Improving a nanobody against a Microbulbifer thioredoxin

The target, a thiol-disulfide isomerase/thioredoxin from Microbulbifer: MARESLTAILRVALLWLVAATSGCDSGTESLTDIDGNKIETDGRVLLVNYWAEWCAPCREEIPELNRFAREAEGVLVLGVNYDQLPAEATRKQIKKLGIEFPVLSADPAARWGQARPTVLPSTFVIGVDDRWRATLVGPQTEKSLHATVASLSAEGG

The starting nanobody: QVQLQQSGGGLVQAGGSLRLSCAASGRTSSIIVVGWFRQAPGKEREFVGGIFVSNDYTTYADSVRGRFTISRDDAKATVYLQMNSLKPEDTAVYYCATARGGIGFGSAESYDIWGQGTQVTVSS

Modelled complex:
């Protein structure tokens, strides 16, 4: 009687441990845009672009990023104001620069164990598994971003 | 440590060409950006152009766009500034600089290692 009860408890305990681990979600952090809206990543690749108004090559790449963001499937382009300005000042710069993709309310680098970029522009490449895969240093084009995303598929990402 | 050695420069007639070189030595793998600046007498240093080592992306100040070209020879750890269609207002001391950290492609304050400077004089 005692041995059969111990065996049953052990099996139930194992099932509970599995259920407990599968009950944890990755909701420990939400990305929010400059207006406070939650960003739904939906299993997409993330391109996290760091920009500043004073950064000439940042300004030069924005039209390429806008086109890519409108046309690419399975990819979400997100902006980060490098100066970490208050929301209202950031909105003015977004309008002035013609940024059409969402801009995050805060610097997300720590989410992926990365330090802030030290050169602008820089773009984090985040896989569908929410892991940092690369940092693209320097301005990008629509073509270079397509090539980057295609290379993630080749690597199983 | 990175060290920058400049060469080239000199006197040239308006409409002429010069090529400046910026040879890096030491821990050159830490170089992310190489910038070119110039300083005319009595003026502040101004950005001329720069190159991202990662993808050879170049950008230029409006005053030189279309006339100056930056290129890189990775094997020699050397960056070049090809200056064409030179004008008297291009007369200045030209500097190359590198950033290992810092922010701002066109801001001299973002660069921590500087070449010794090369005089370019364009006669009319």
């Amino acid at each position: 009687m005692a041995r059969e009860s111990l065996t049953a408890i052990l099996r139930v305990a194992l099932l509970w441990l599995v259920a407990a681990t599968s009950g944890c979600d990755s909701g420990t952090e939400s990305l929010t845009d400059i207006d406070g809206n939650k960003i739904e990543t939906d299993g997409r690749v993330l391109l996290v672009n760091y920009w500043a108004e004073w950064c000439a090559p940042c300004r030069e790449e924005i039209p390429e990023l806008n086109r890519f963001a409108r046309e690419a499937e399975g990819v979400l382009v997100l902006g980060v104001n490098y100066d970490q300005l208050p929301a209202e000042a950031t909105r003015k710069q977004i309008k002035k620069l013609g940024i059409e993709f969402p801009v995050l309310s805060a610097d997300p680098a720590a989410r992926w164990g990365q330090a802030r970029p030290t050169v602008l522009p820089s773009t984090f490449v985040i896989g569908v598994d929410d892991r940092w895969r690369a940092t693209l240093v320097g301005p990008q084009t629509e073509k270079s971003l397509h090539a980057t995303v295609a290379s993630l598929s080749a690597e199983g990402g | 440590q990175v060290q920058l050695q400049q060469s080239g420069g000199g006197l040239v007639q308006a409409g002429g060409s010069l090529r400046l070189s910026c040879a890096a030595s030491g821990r050159t793998s830490s170089i992310i950006v190489v910038g070119w600046f110039r300083q005319a007498p009595g003026k502040e240093r101004e950005f001329v152009g720069g190159i991202f080592v990662s993808n050879d992306y170049t950008t230029y100040a409006d005053s030189v766009r279309g006339r100056f070209t930056i290129s890189r020879d990775d094997a020699k750890a050397t960056v070049y500034l090809q200056m064409n269609s030179l004008k008297p207002e291009d007369t200045a001391v030209y500097y190359c600089a590198t950033a290992r950290g810092g922010i701002g492609f066109g801001s001299a304050e973002s660069y921590d290692i500087w070449g010794q400077g090369t005089q370019v004089t364009v006669s009319s």

Residues are numbered sequentially along each chain, not by an antibody scheme. All structures and binding effects here were computed, not measured.

The site comprised a target helix bearing Pro57 and Glu60, a strand bearing Val137, and loops around Trp54, Tyr82, Val119 and Pro139. The binder reached it mainly through its CDR2 and CDR3 loops. Each trial was compared with the reference, the best design so far, initially the starting nanobody.

Trial 1 made Tyr57→Trp in CDR2, where the tyrosine hydrogen-bonded to target Glu60 and lay against Pro139. The predicted effect on binding was negligible. The variant could not be placed reliably, so whether tryptophan took over either role was unclear.

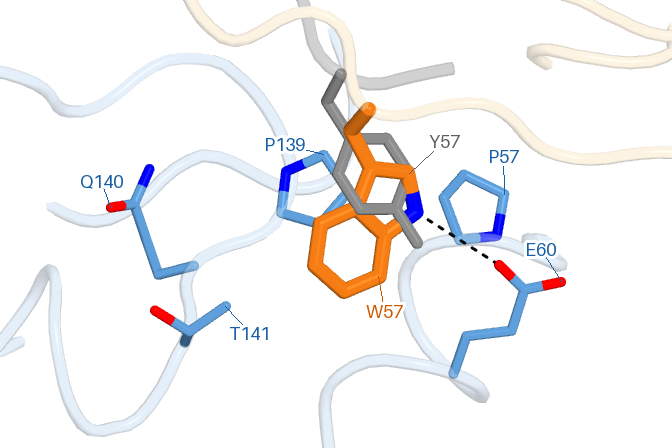
Tyr57→Trp near target Glu60 and Pro139, with the old side chain gray, the new one orange and target residues blue. Throughout, dashed lines are the polar contacts of just the one model drawn; a bond that most other predictions lack is treated as absent in the text.

Trial 2 combined Phe52→Trp in CDR2 with Ile103→Ala in CDR3. The phenylalanine nestled among target Pro57, Val119 and Val137 to Pro139, while the isoleucine met target Trp54, Tyr82, Thr118 and Leu120. Predicted affinity was reduced, and no dependable pose emerged. Tryptophan may have crowded its site, or alanine left a hydrophobic patch uncovered.

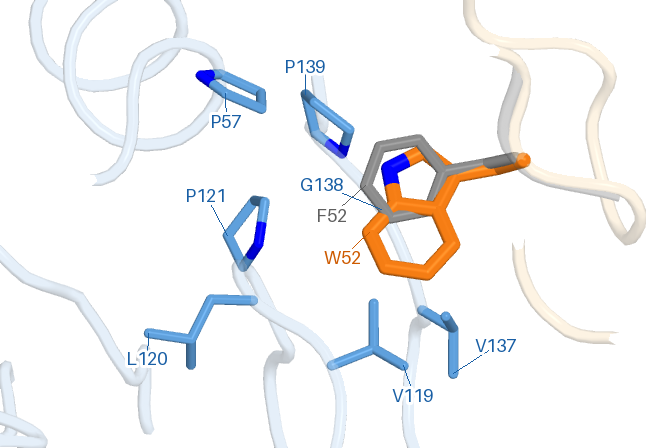
Phe52→Trp, overlaid on the earlier pose, near target Pro57, Val119 and Pro139.

Trial 3 made Arg100→Ala and Gly101→Leu in CDR3, where both residues only grazed target Thr118. Introducing the pair was predicted to lower binding. The pose was uncertain, and such faint original contacts did not explain the loss.

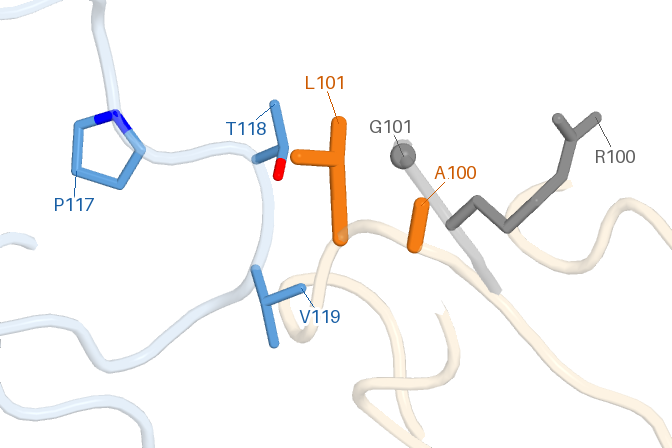
Arg100→Ala and Gly101→Leu, overlaid on the earlier pose, near target Thr118 and Val119.

Trial 4 paired Thr59→Asn in CDR2 with Phe105→Ile in CDR3. The threonine hydrogen-bonded to target Glu60, and the phenylalanine rested on target Pro57. With these changes the binder was expected to be a looser partner. Without a reliable pose, neither could be singled out, though both altered contacts with the same helix.

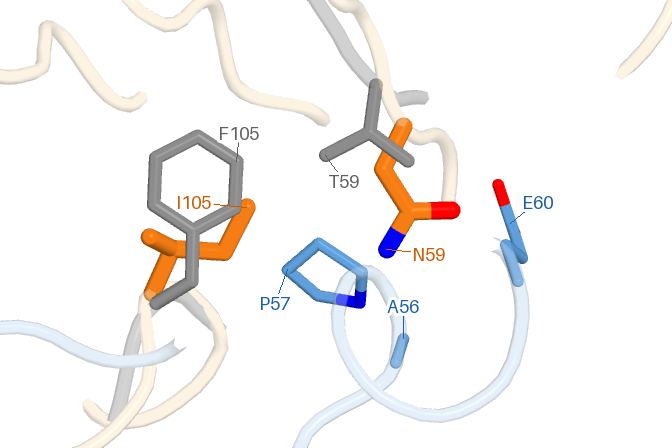
Thr59→Asn and Phe105→Ile beside target Ala56, Pro57 and Glu60.

Trial 5 made Thr59→Met and Ile103→Pro, replacing the threonine bonded to target Glu60 and the isoleucine against target Trp54, Tyr82, Thr118 and Leu120. Here the changes raised predicted binding, and both entered the reference. Methionine lay along target Ala56, Pro57 and Glu60, while proline kept the contacts with Trp54 and Tyr82. The hydrogen bond disappeared, as did a salt bridge from binder framework Arg65 to Glu60. Nonpolar contact with the helix, a stiffer CDR3, or both may have outweighed those losses.

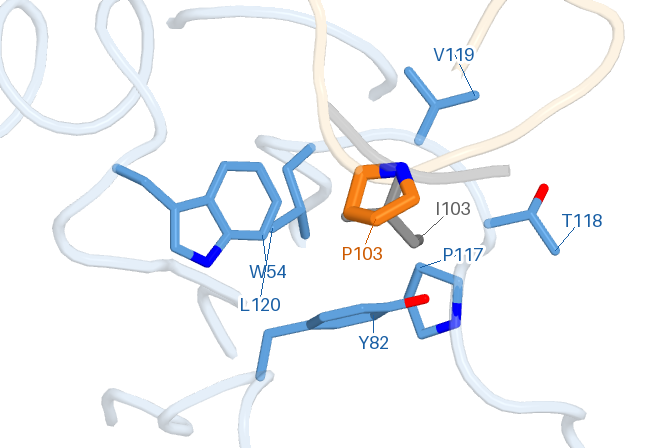
Ile103→Pro beside target Trp54, Tyr82 and Leu120.

Trial 6 tested Phe52→Met, removing the ring that now sat among target Pro57, Val119, Gly138 and Pro139. With methionine in the binder, predicted affinity fell sharply. No pose was trustworthy, but a flexible chain probably could not replace a flat, rigid ring.

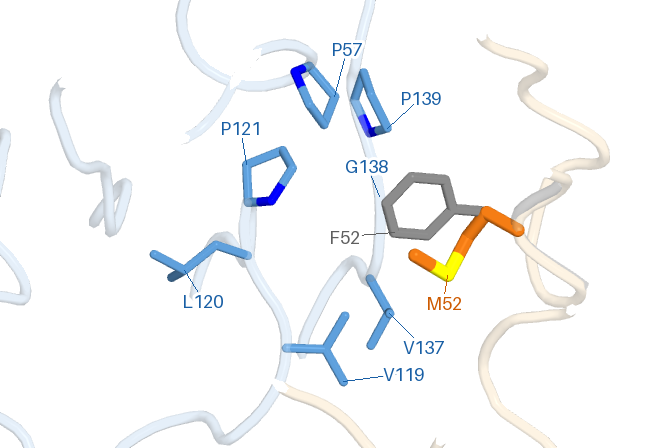
Phe52→Met, overlaid on the earlier pose, near target Pro57, Val119 and Pro139.

Trial 7 made Gly101→Pro, where the glycine brushed target Thr118 and Val119. The change was predicted to have essentially no effect. Proline still skimmed Thr118, and binder Ser54 gained contact with target Val137. Position 101 apparently did not need glycine's flexibility.

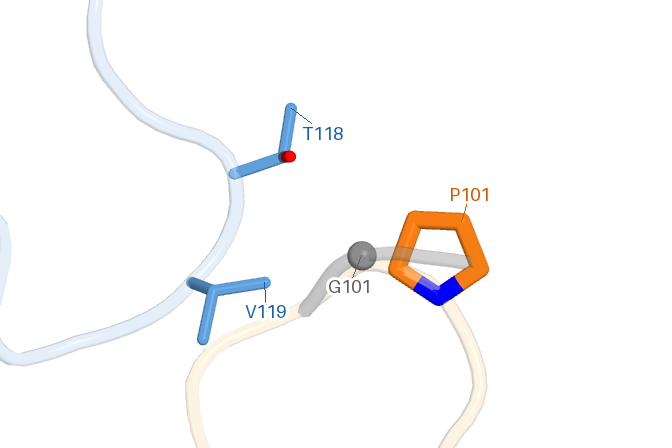
Gly101→Pro near target Thr118 and Val119.

Trial 8 made Gly102→Ser in CDR3, where the glycine shared a backbone hydrogen bond with target Thr118. Computed affinity was about unchanged. Serine lost that bond and only brushed Thr118 and Val119, suggesting the bond contributed little.

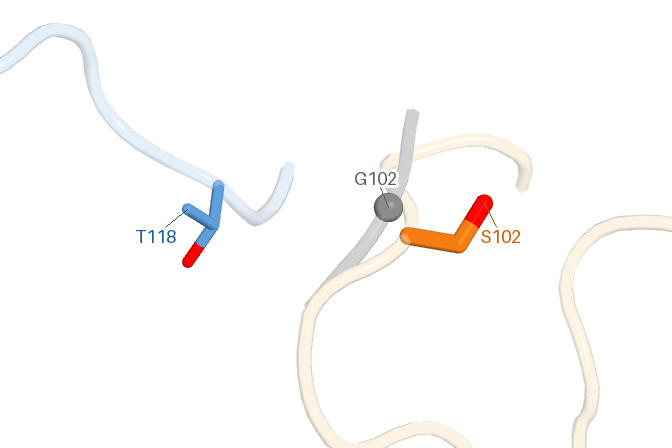
Gly102→Ser near target Thr118.

Trial 9 made Phe52→Gly, deleting the side chain between target Pro57, Val119, Gly138 and Pro139. Introducing glycine was predicted to lower binding greatly. The complex could not be modelled with confidence, but removing the ring presumably left a gap in the interface.

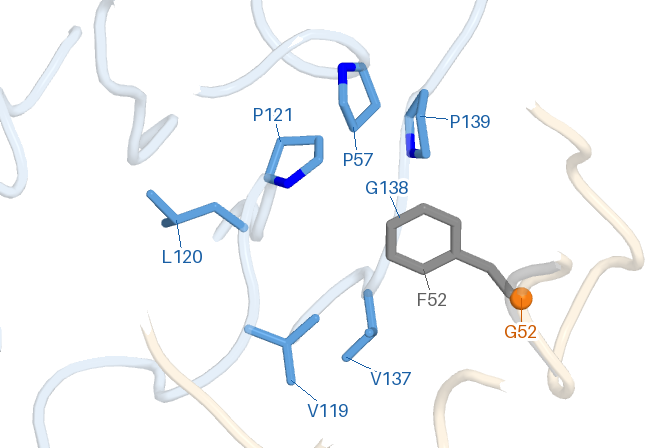
Phe52→Gly, overlaid on the earlier pose, near target Pro57, Val119 and Pro139.

Trial 10 combined Phe52→Leu, at that same ring, with Ser54→Leu in CDR2, where the serine hydrogen-bonded to the backbone of target Val137. The variant was expected to be a far looser partner, and its pose was uncertain. Leucine offers neither an aromatic face nor a side-chain hydrogen bond, so either change could have been responsible.

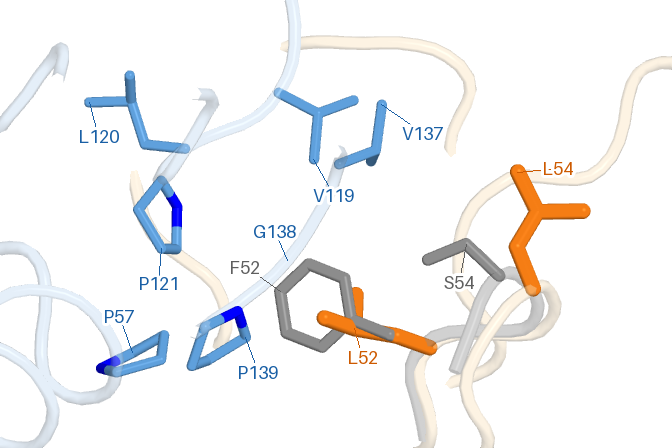
Phe52→Leu and Ser54→Leu, overlaid on the earlier pose, near target Val119, Val137 and Pro139.

Trial 11 joined Phe52→Gly to Pro103→Ile, removing the ring beside target Val119 and the proline against target Trp54 and Tyr82. Here predicted binding dropped steeply, with no reliable pose. Glycine alone had already caused a large loss, so this said little about position 103.

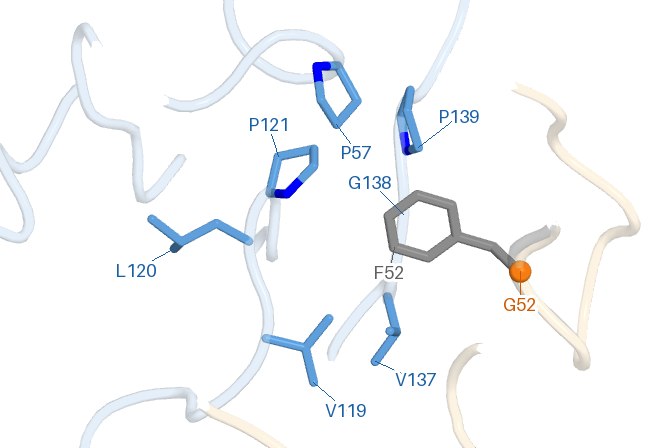
Phe52→Gly, overlaid on the earlier pose, near target Pro57, Val119 and Gly138.

Trial 12 made Tyr57→Ser and Pro103→Glu. The tyrosine engaged target Glu60 and Pro139, and the proline met target Trp54 and Tyr82. With this pair in the binder, predicted affinity fell a long way. The pose was unresolved, but serine may have been too short to reach its partners, and glutamate's charge may have suited the aromatic patch poorly.

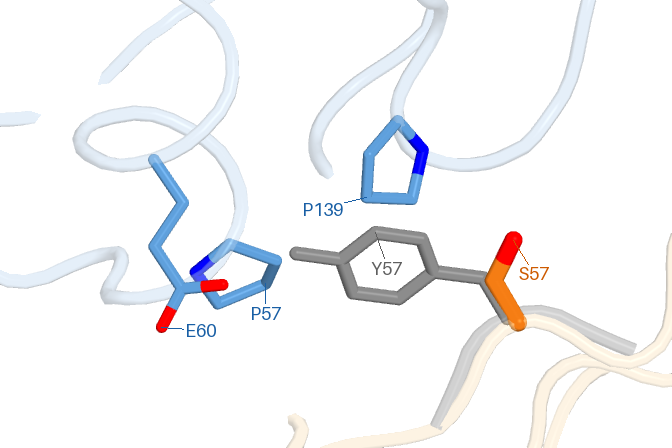
Tyr57→Ser, overlaid on the earlier pose, near target Pro57, Glu60 and Pro139.

Trial 13 tested Ser54→Gln, replacing the serine bonded to the backbone of target Val137. The predicted effect was favorable, and the change joined the reference. Glutamine hydrogen-bonded to the backbone of both target Thr135 and Val137 and lay against Val137, which binder Phe52 also touched again. Its longer reach and an amide able to both donate and accept hydrogen bonds probably suited the exposed strand backbone.

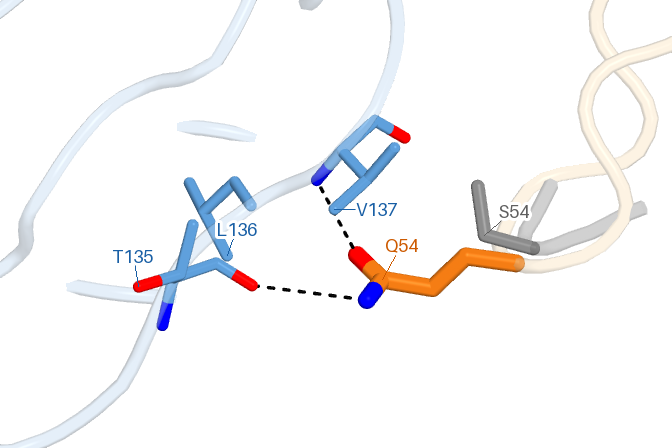
Ser54→Gln beside target Thr135, Leu136 and Val137.

Trial 14 combined Ile32→Gln in CDR1 with Phe52→Tyr. The isoleucine touched target Val119, and the phenylalanine was now surrounded by target Pro57, Val119 to Pro121 and Val137 to Pro139. Predicted affinity was greatly improved, and both changes passed into the reference. Tyrosine kept the ring's contacts and added a hydrogen bond to the backbone of target Leu120. Glutamine stayed against Val119 and hydrogen-bonded to target Thr118, while binder Val33 also met Val119. Each change added a polar bond without giving up packing, a plausible reason for the gain, though neither was tested alone.

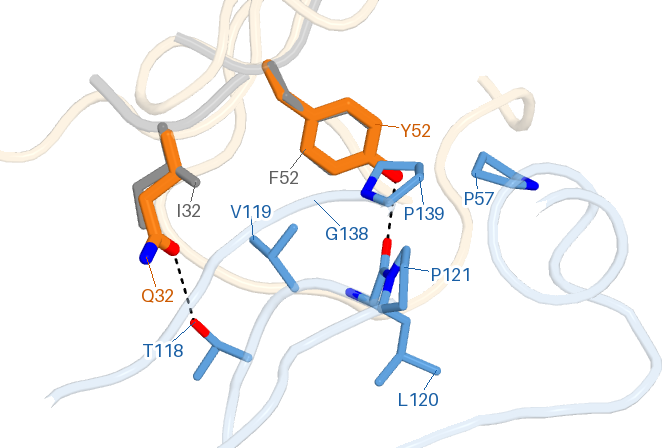
Ile32→Gln and Phe52→Tyr near target Thr118, Val119 and Leu120.

Trial 15 made Val33→Ile in CDR1 and Tyr52→Arg. The valine touched target Val119, and the tyrosine filled its pocket and bonded to target Leu120. Introducing these was predicted to lower binding severely, and no credible pose was found. A charge in that largely nonpolar pocket was the likelier cause, although the bulkier isoleucine may have contributed.

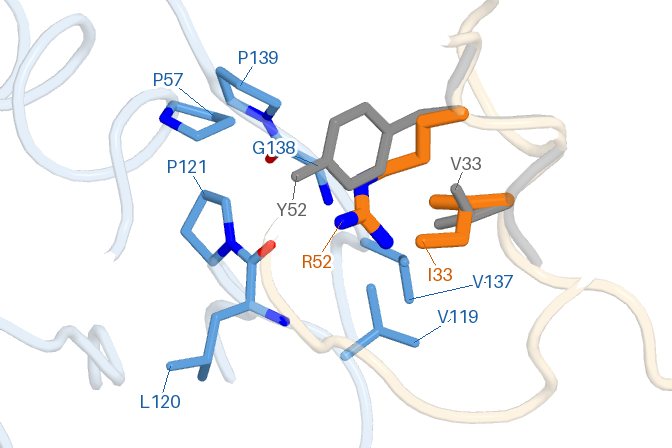
Val33→Ile and Tyr52→Arg, overlaid on the earlier pose, near target Val119, Leu120 and Pro139.

Trial 16 made Gly101→Asp, where the glycine just reached target Thr118. The binder was expected to remain a similar partner. Aspartate made equally faint contact, and binder Val33 slipped away from target Val119. This position probably lay peripheral enough to tolerate a charge.

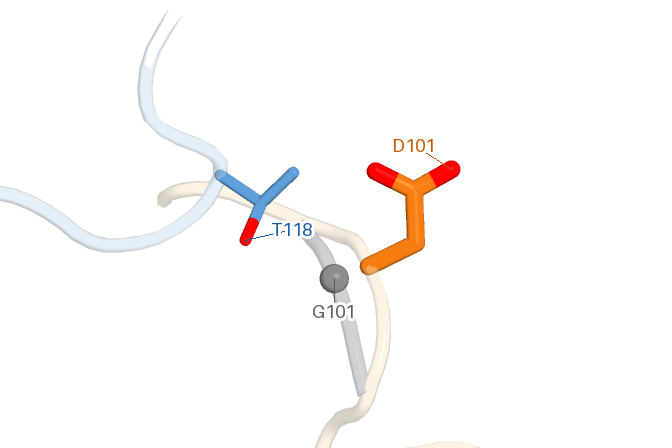
Gly101→Asp near target Thr118.

Trial 17 paired Gly101→Thr with Phe105→Ile, replacing the glycine grazing target Thr118 and the ring resting on target Pro57. Here the pair raised predicted binding and became part of the reference. Threonine made no persistent target contact, and isoleucine only skimmed Pro57. Binder Arg100 settled against target Val119, while binder Met59 lost target Ala56. These contacts did not clearly explain the gain, which may have come from a shift in CDR3.

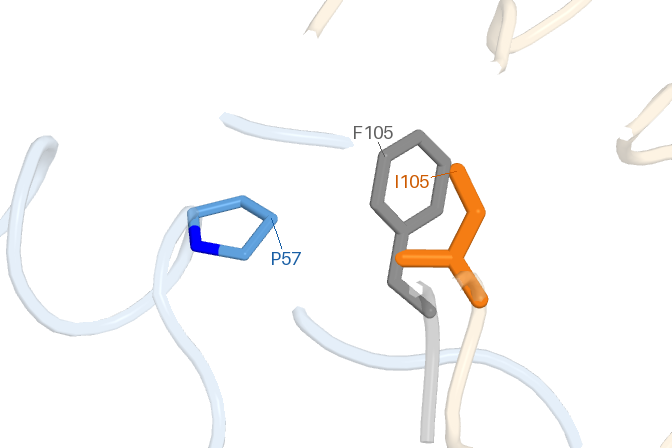
Phe105→Ile near target Pro57.

That design was the best overall, with a confidently modelled interface and far stronger predicted binding than the start. It carried Ile32→Gln, Phe52→Tyr, Ser54→Gln, Thr59→Met, Gly101→Thr, Ile103→Pro and Phe105→Ile.

The final sequence: QVQLQQSGGGLVQAGGSLRLSCAASGRTSSIQVVGWFRQAPGKEREFVGGIYVQNDYTMYADSVRGRFTISRDDAKATVYLQMNSLKPEDTAVYYCATARTGPGIGSAESYDIWGQGTQVTVSS

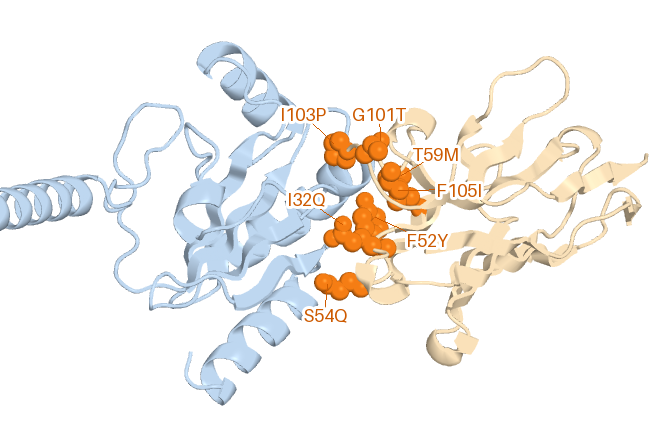
The final complex, with the target pale blue, the binder pale orange and side chains differing from the start as orange spheres.

For this target, the predictions favored above all an aromatic ring at binder position 52, among target Pro57, Val119 and Pro139, best as a tyrosine bonding to the Leu120 backbone. They also favored polar side chains that reach the target's strand and loops: Gln54 to the Thr135 and Val137 backbone, and Gln32 to Thr118. The best design retained Asn55, bonded to the target Pro139 backbone, and Tyr57, bonded to target Glu60. It placed nonpolar Met59 against target Pro57, and Pro103 against target Trp54, Tyr82, Val119 and Leu120, with a backbone bond to Leu120. Binder Val33 and Arg100 flanked target Val119, while positions 101 and 102 tolerated some variation.

The predictions argued most clearly against glycine or methionine at binder position 52. Tryptophan, leucine or arginine there, serine at 57, and alanine or glutamate at 103 also appeared in designs with weaker predicted binding, but only alongside other changes, so those warnings are less certain.